User: The target is 6-carboxy-5,6,7,8-tetrahydropterin synthase from Eubacteriales.

Target sequence: MDLLFTVGVKREFEAAHKLEGDFGPASSLHGHTYQVEVEVSGKELDKKGVLFDLGHLKESLNKVIAPLHCRYLNELEAFKAKNPTAENVSKYILECLLPEIENKSKNIQRLKVTVWESSFAFACCSIEF

Starting minibinder sequence: SDRVKIRIFGEDFDFPAENAEEVLAVLLKAPGVDEAERRRILDFLRENADAADDDEVLEYEIV

This is the structural model for those sequences.
């Protein structure tokens, strides 16, 4: 039986977006404080008992979300052809983090990014290596 | 200027000038900034954004 270890970091950023499509009577322009959770998983720890350097993961996540913070997401290049839904935000963040995971550790089997739009609504995107 | 760049409480905001007031109003409501402060910030933006260069960062300070 193989154990699976998961470690992760959580950060937040604030942004505004407008979702194209008729999803409700309220104005489509909304602001959120997004909660972003990044998890990496793997089967083996190093000799110091570490799966992945969380300080490095936190720093990498900070660099990815800094260009999103206090912005109108719809005008950003990443979201000009895609609605900045929680799903697409989670995918964008995952894609930005992939090089950091693939280049830094061969023991990692999964990367998962979860984006919360509120205390009760989230979307996530994950990839297995 | 095509863009508005404004620093508020150490946070840098950057968005298109054409919808800057609407976007900023939405962002200021989310983080719990009080209503009087929101009005002062939006008034500051309204009074100063047209005069700013494209690269200029407007700096709003609380006394």
């Amino acid at each position: 039986m193989d154990l699976l270890f998961t470690v992760g970091v959580k950060r937040e950023f604030e942004a505004a977006h407008k979702l194209e499509g008729d999803f409700g009577p309220a104005s489509s322009l909304h602001g959120h404080t997004y909660q972003v959770e990044v998890e990496v998983s793997g089967k083996e720890l190093d000799k110091k008992g570490v799966l992945f350097d969380l300080g490095h993961l936190k720093e990498s996540l900070n660099k990815v979300i800094a260009p999103l913070h206090c912005r109108y997401l719809n005008e950003l290049e990443a979201f000009k052809a895609k609605n900045p839904t929680a799903e697409n935000v989670s995918k964008y963040i995952l894609e930005c983090l992939l090089p950091e995971i693939e280049n830094k550790s061969k023991n990692i089997q999964r990367l998962k990014v979860t984006v919360w739009e509120s205390s009760f609504a989230f979307a996530c995107c994950s990839i297995e290596f | 200027s095509d863009r508005v760049k404004i620093r508020i409480f150490g946070e840098d905001f950057d968005f298109p000038a054409e919808n800057a007031e609407e976007v900023l109003a939405v962002l200021l409501k989310a983080p719990g900034v009080d209503e009087a402060e929101r009005r002062r910030i939006l008034d500051f933006l309204r009074e100063n954004a047209d005069a700013a260069d494209d690269d200029e960062v407007l700096e709003y300070e609380i006394v």

Expert: All structures and effects on binding here are a model's predictions, presumably reasonable but not measured.

User: What happens on changing the binder's glutamate 22 to leucine?

Expert: The predicted effect is negative. This replacement trades a charge for a hydrophobic side chain in the first helix. Neither version docks in a reliable way, so contacts cannot explain the difference. The starting design stays as the parent.

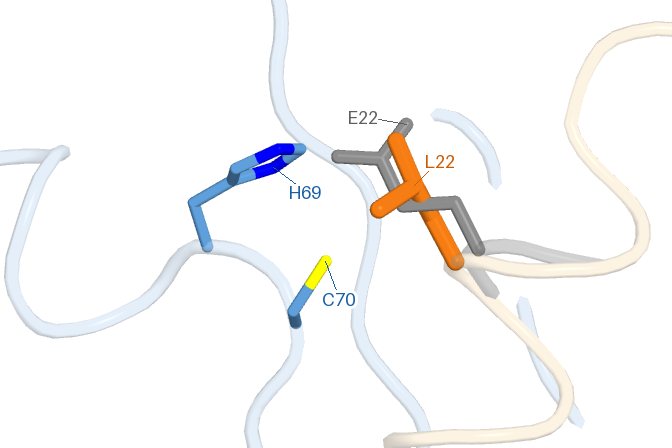
Glutamate 22 to leucine near target His69 and Cys70, with the old binder overlaid on the new pose, the old side chain gray, the new one orange and target residues blue. Throughout, dashed lines are the polar contacts of just the one model drawn; only those that persist from model to model count as bonds in the text.

User: What about phenylalanine 13 to tyrosine, valine 26 to leucine and leucine 27 to methionine together?

Expert: This mutant is predicted to impair binding. It adds a hydroxyl in the second strand and reshapes two hydrophobic side chains in the first helix. Its placement on the target remains uncertain, and no single replacement can be blamed.

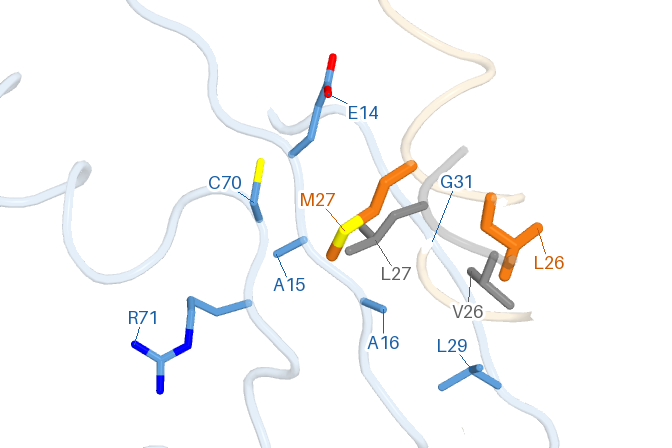
Valine 26 to leucine and leucine 27 to methionine, with target residues including Ala15, Ala16, Leu29 and Cys70.

User: And proline 31 to arginine?

Expert: That brings a large predicted gain. The binder now has a credible docked position, in which Arg31, in the first helix, forms a salt bridge with target Glu14. The long, positive side chain plausibly anchors the helix to that acidic strand residue, though removing proline may also ease the backbone. This mutant becomes the parent.

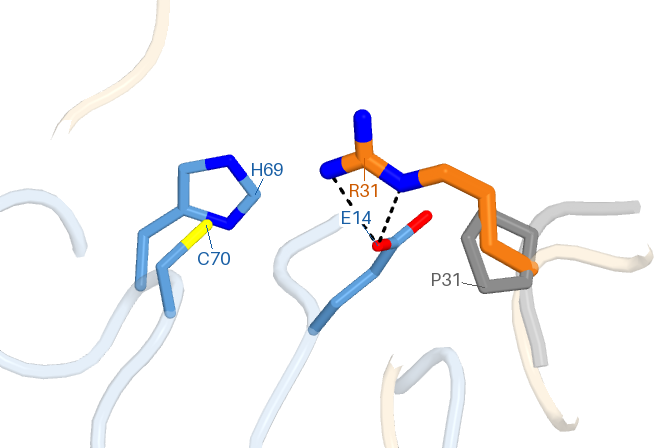
Proline 31 to arginine, with target Glu14, His69 and Cys70.

User: How does glutamate 61 to proline fare?

Expert: It is predicted to be tolerated, with essentially no change. Neither residue keeps any lasting contact with the target from this binder loop, which may be why losing the charge and stiffening the backbone matter little. The parent keeps Glu61.

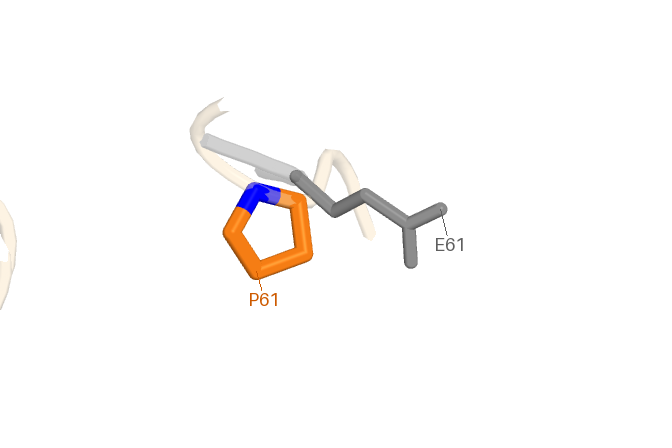
Glutamate 61 to proline, with no target residue close enough to show.

User: What does aspartate 14 to glutamate do?

Expert: The predicted effect is neutral. In the binder's second strand, Asp14 lies against target Arg71 and makes a backbone hydrogen bond to it. The longer glutamate keeps that bond and gives up the packing, while its backbone bonds to that of target Cys70. These shifts may offset each other, and Asp14 stays.

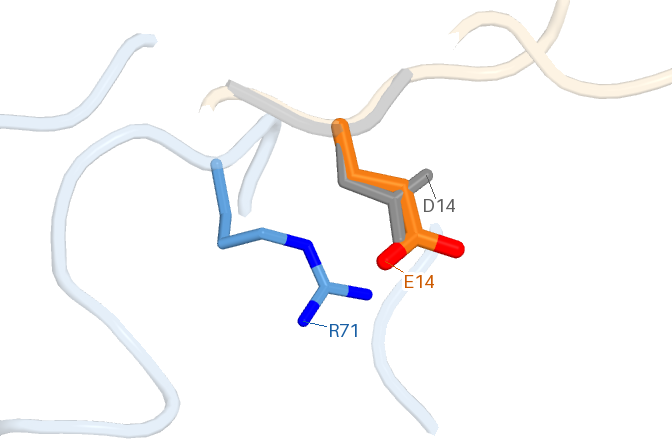
Aspartate 14 to glutamate, beside target Arg71.

User: And valine 23 to leucine?

Expert: Binding is expected to stay about the same. From the first helix, either side chain rests on target Leu29 and Tyr72, a hydrophobic patch that apparently has room for both sizes. Binder Glu11 stops packing against target Cys70, at no evident cost. The parent is unchanged.

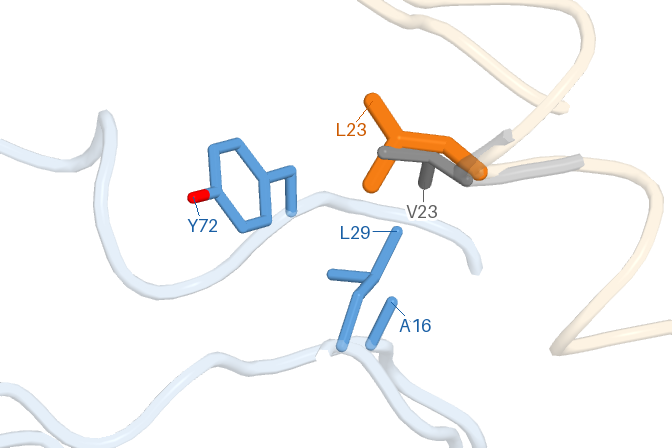
Valine 23 to leucine, with target Ala16, Leu29 and Tyr72.

User: Suppose we combine phenylalanine 13 to methionine, aspartate 14 to glutamate and valine 23 to leucine?

Expert: The combination is expected to hurt. Met13 still meets target Cys70, the binder's new Glu14 keeps the backbone bond to target Arg71 without the packing, and Leu23 stays on target Leu29 and Tyr72. Binder Ala30 gains contact with target His32, while binder Glu11 loses its packing on Cys70.

Since the other two replacements are neutral alone, suspicion falls on exchanging a rigid ring for flexible methionine, but they could also interfere in combination. None is kept.

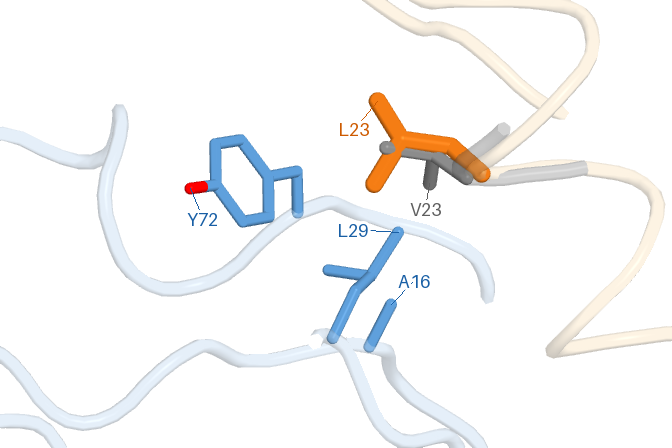
Valine 23 to leucine within the combined mutant, with target Ala16, Leu29 and Tyr72.

User: What about phenylalanine 15 to leucine?

Expert: This is predicted to improve binding. Phe15, in the second strand, presses against target Arg71, whereas Leu15 only grazes Cys70, Arg71, Tyr72 and Glu75. Binder Glu11 also loses its packing on target Cys70. The contacts do not explain the gain, although a smaller side chain might let the strand settle more comfortably. Leu15 joins Arg31 in the new parent.

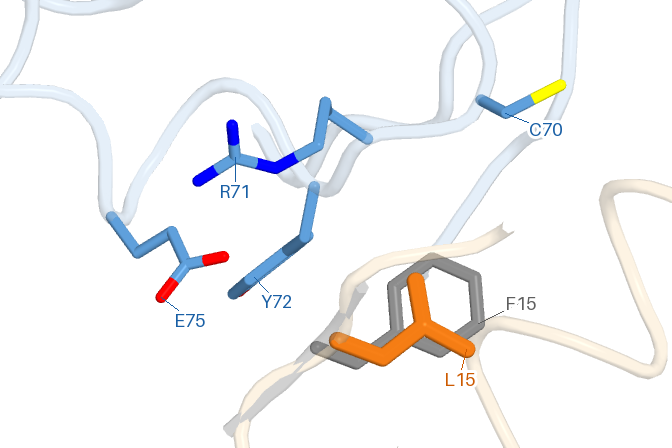
Phenylalanine 15 to leucine, with target Cys70, Arg71, Tyr72 and Glu75.

User: How about glutamate 11 to arginine, aspartate 14 to tyrosine and arginine 31 to asparagine?

Expert: The predicted effect is strongly negative, and the binder no longer docks reliably. In the parent, Glu11 touches and hydrogen-bonds to target His69, though it sits near the like-charged target Glu14. Binder Asp14 engages target Arg71, and Arg31 supplies the salt bridge. Short, neutral asparagine cannot form that bridge, making it a likely contributor, but the three effects cannot be separated. The parent stands.

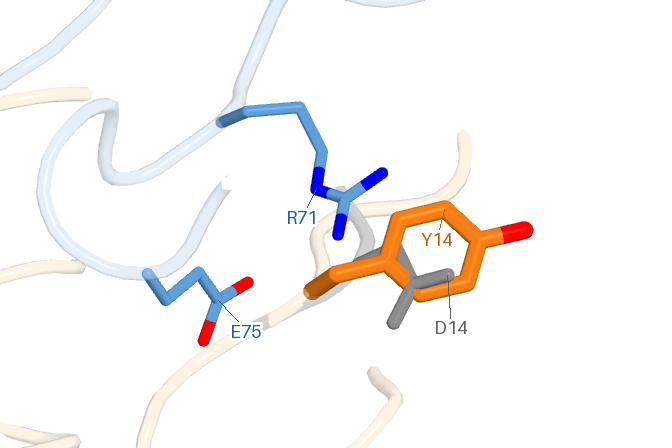
Aspartate 14 to tyrosine, with target Arg71 and Glu75.

User: And arginine 3 to lysine, glutamate 22 to arginine and leucine 27 to phenylalanine?

Expert: Together they give a large predicted loss, leaving no dependable pose. The parent's Arg3, in the first strand, forms a salt bridge with target Glu75 despite lying near the positive Arg71. Its Glu22 just brushes target Leu29, and its Leu27 nestles against target Ala15, Ala16 and Cys70. A ring might crowd those small residues, but the altered reach at position 3 or the reversed charge at 22 could also matter. All three are dropped.

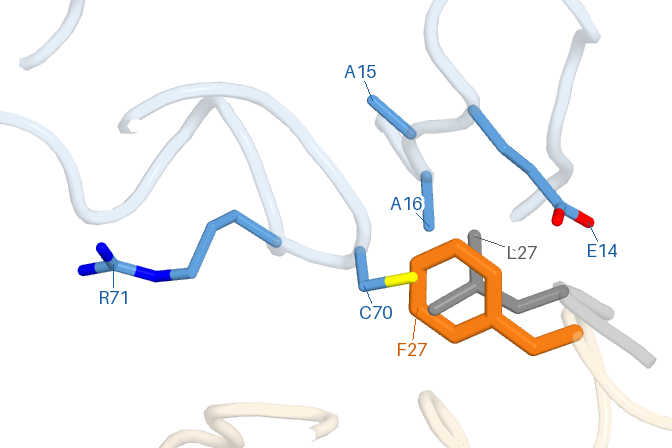
Leucine 27 to phenylalanine, with target Glu14, Ala15, Ala16, Cys70 and Arg71.

User: What is the effect of alanine 30 to isoleucine?

Expert: It is predicted to be tolerated, without a gain. Both residues sit in the first helix against target Gly31 and His32, so the added bulk finds no new partner. Binder Glu22 settles onto target Leu29 and binder Glu11 no longer lies close to target Glu14, with no net benefit. Ala30 remains.

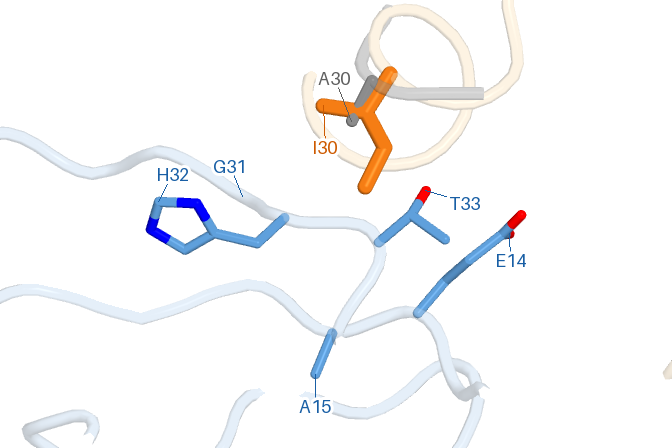
Alanine 30 to isoleucine, with target Glu14, Ala15, Gly31, His32 and Thr33.

User: And glutamate 22 to proline?

Expert: Little change in binding is expected. Pro22 makes fuller contact with target Leu29 than the glancing glutamate does. Proline can strain a helix, which might cancel the benefit, or this contact may simply count for little. The parent keeps Glu22.

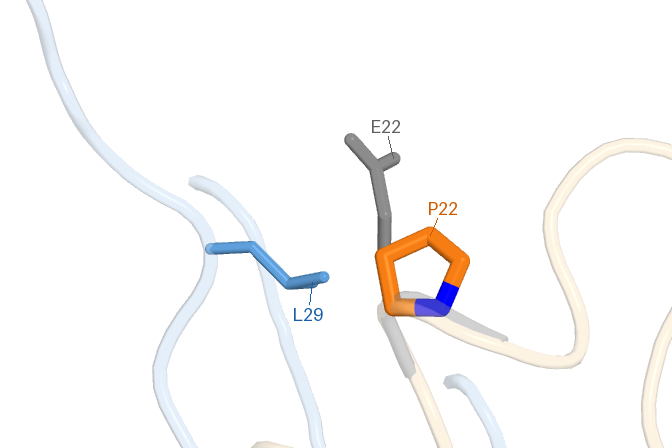
Glutamate 22 to proline, beside target Leu29.

User: What happens with aspartate 12 to valine, valine 26 to alanine and isoleucine 62 to proline?

Expert: This set is predicted to be advantageous. Val12, in the second strand, only skims target Cys70, as the aspartate does, and loop position 62 makes no stable contact either way. In the first helix, Val26 lies against target Leu29, His30 and Gly31, while Ala26 retains just His30. Binder Glu22 now rests on Leu29.

A smaller residue may let the helix sit closer, and valine suits a strand better than aspartate, but no replacement can be credited separately. All three enter the parent.

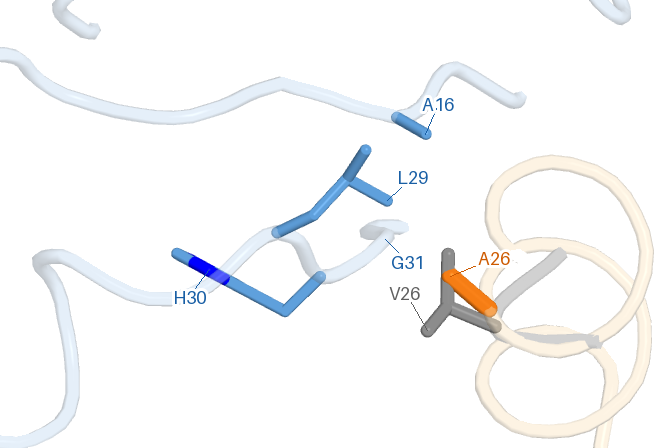
Valine 26 to alanine, with target Ala16, Leu29, His30 and Gly31.

User: What about proline 16 to tyrosine?

Expert: It is predicted to be severely damaging. Pro16, in the second strand, fits against target Tyr72 and Glu75. Tyrosine keeps only Glu75, and binder Asp14 loses its packing on target Arg71, suggesting that the disturbance spreads along the strand. Pro16 stays.

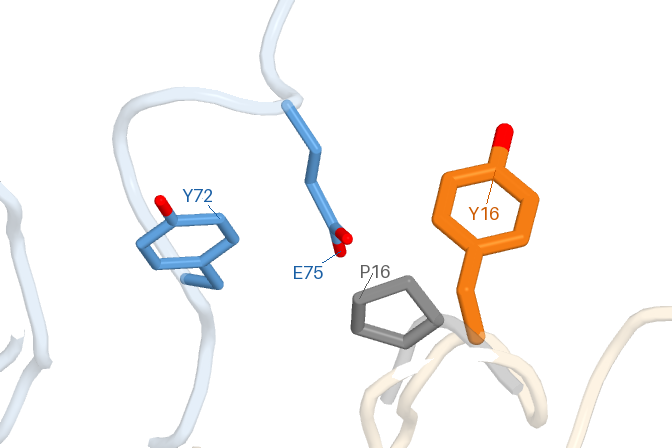
Proline 16 to tyrosine, with target Tyr72 and Glu75.

User: And proline 16 to valine?

Expert: The predicted loss is large here too. Valine misses target Tyr72 and scarcely reaches Glu75, and binder Asp14 again loses its packing on target Arg71. Because a small side chain fares poorly just as a large one does, proline's ring shape and backbone restraint probably matter more than size. The parent is retained.

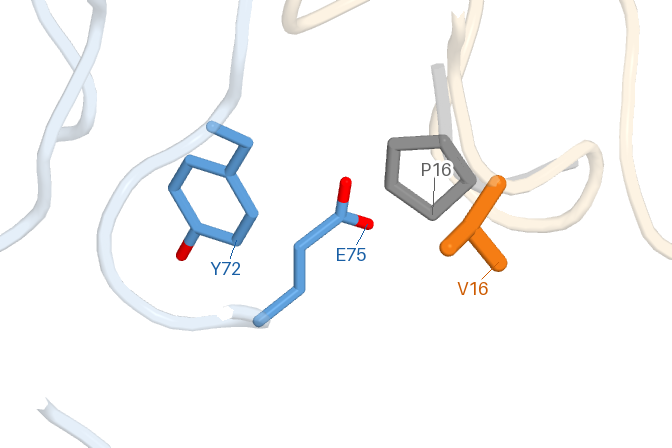
Proline 16 to valine, with target Tyr72 and Glu75.

User: How does phenylalanine 13 to aspartate fare?

Expert: It is expected to hurt. Phe13 packs against target Cys70, which the short, charged aspartate hardly reaches. Binder Asp14 gains a hydrogen bond between its backbone and that of Cys70, but this apparently cannot make up for the lost hydrophobic contact. The parent keeps Phe13.

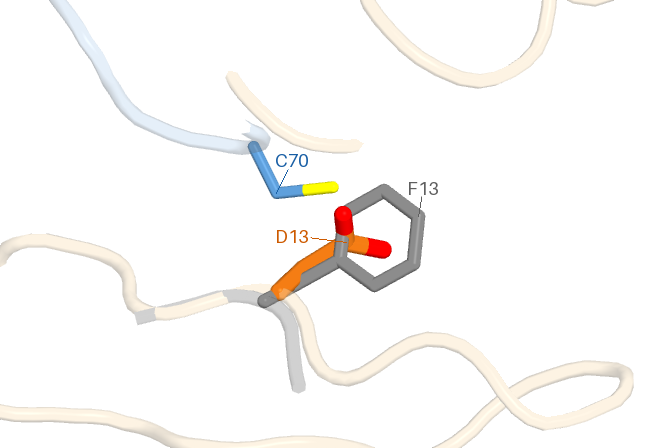
Phenylalanine 13 to aspartate, beside target Cys70.

User: Which design comes out best overall?

Expert: The current parent, which carries aspartate 12 to valine, phenylalanine 15 to leucine, valine 26 to alanine, proline 31 to arginine and isoleucine 62 to proline. It is predicted to bind far better than the start, with a confidently modelled interface.

Its sequence: SDRVKIRIFGEVFDLPAENAEEVLAALLKARGVDEAERRRILDFLRENADAADDDEVLEYEPV

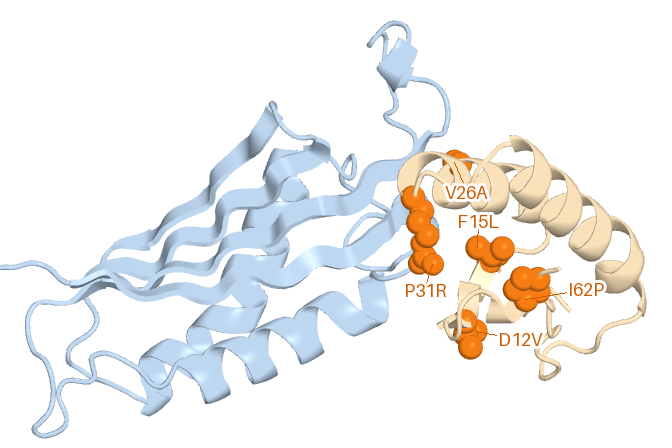
The whole final complex, with the target pale blue, the binder pale orange and side chains that differ from the start as orange spheres.

User: So what does this target want from a binder?

Expert: The predictions favor an interface carried mainly by the binder's first helix and second strand. The clearest preferences are arginine at 31, pairing with target Glu14, and proline at 16, against target Tyr72 and Glu75. Position 13 favors phenylalanine over aspartate against target Cys70, and position 15 favors leucine over phenylalanine.

Along the helix, modest hydrophobic side chains suit the modelled surface: valine or leucine at 23 on target Leu29 and Tyr72, alanine at 26 on His30, leucine at 27 on Ala15, Ala16 and Cys70, and alanine or isoleucine at 30 on Gly31 and His32. Binder Arg3, Glu11 and Asp14 add polar links to target Glu75, His69 and Arg71, respectively, with glutamate also accepted at 14. The support for Arg3, Glu11, Ala26 and Leu27 is weaker, since they change only in combinations.

The predictions argue against replacing Pro16, putting aspartate at 13 or giving up the positive charge at 31. They also discourage adding bulk merely to gain contact, since the larger side chains at 23 and 30 bring no predicted benefit.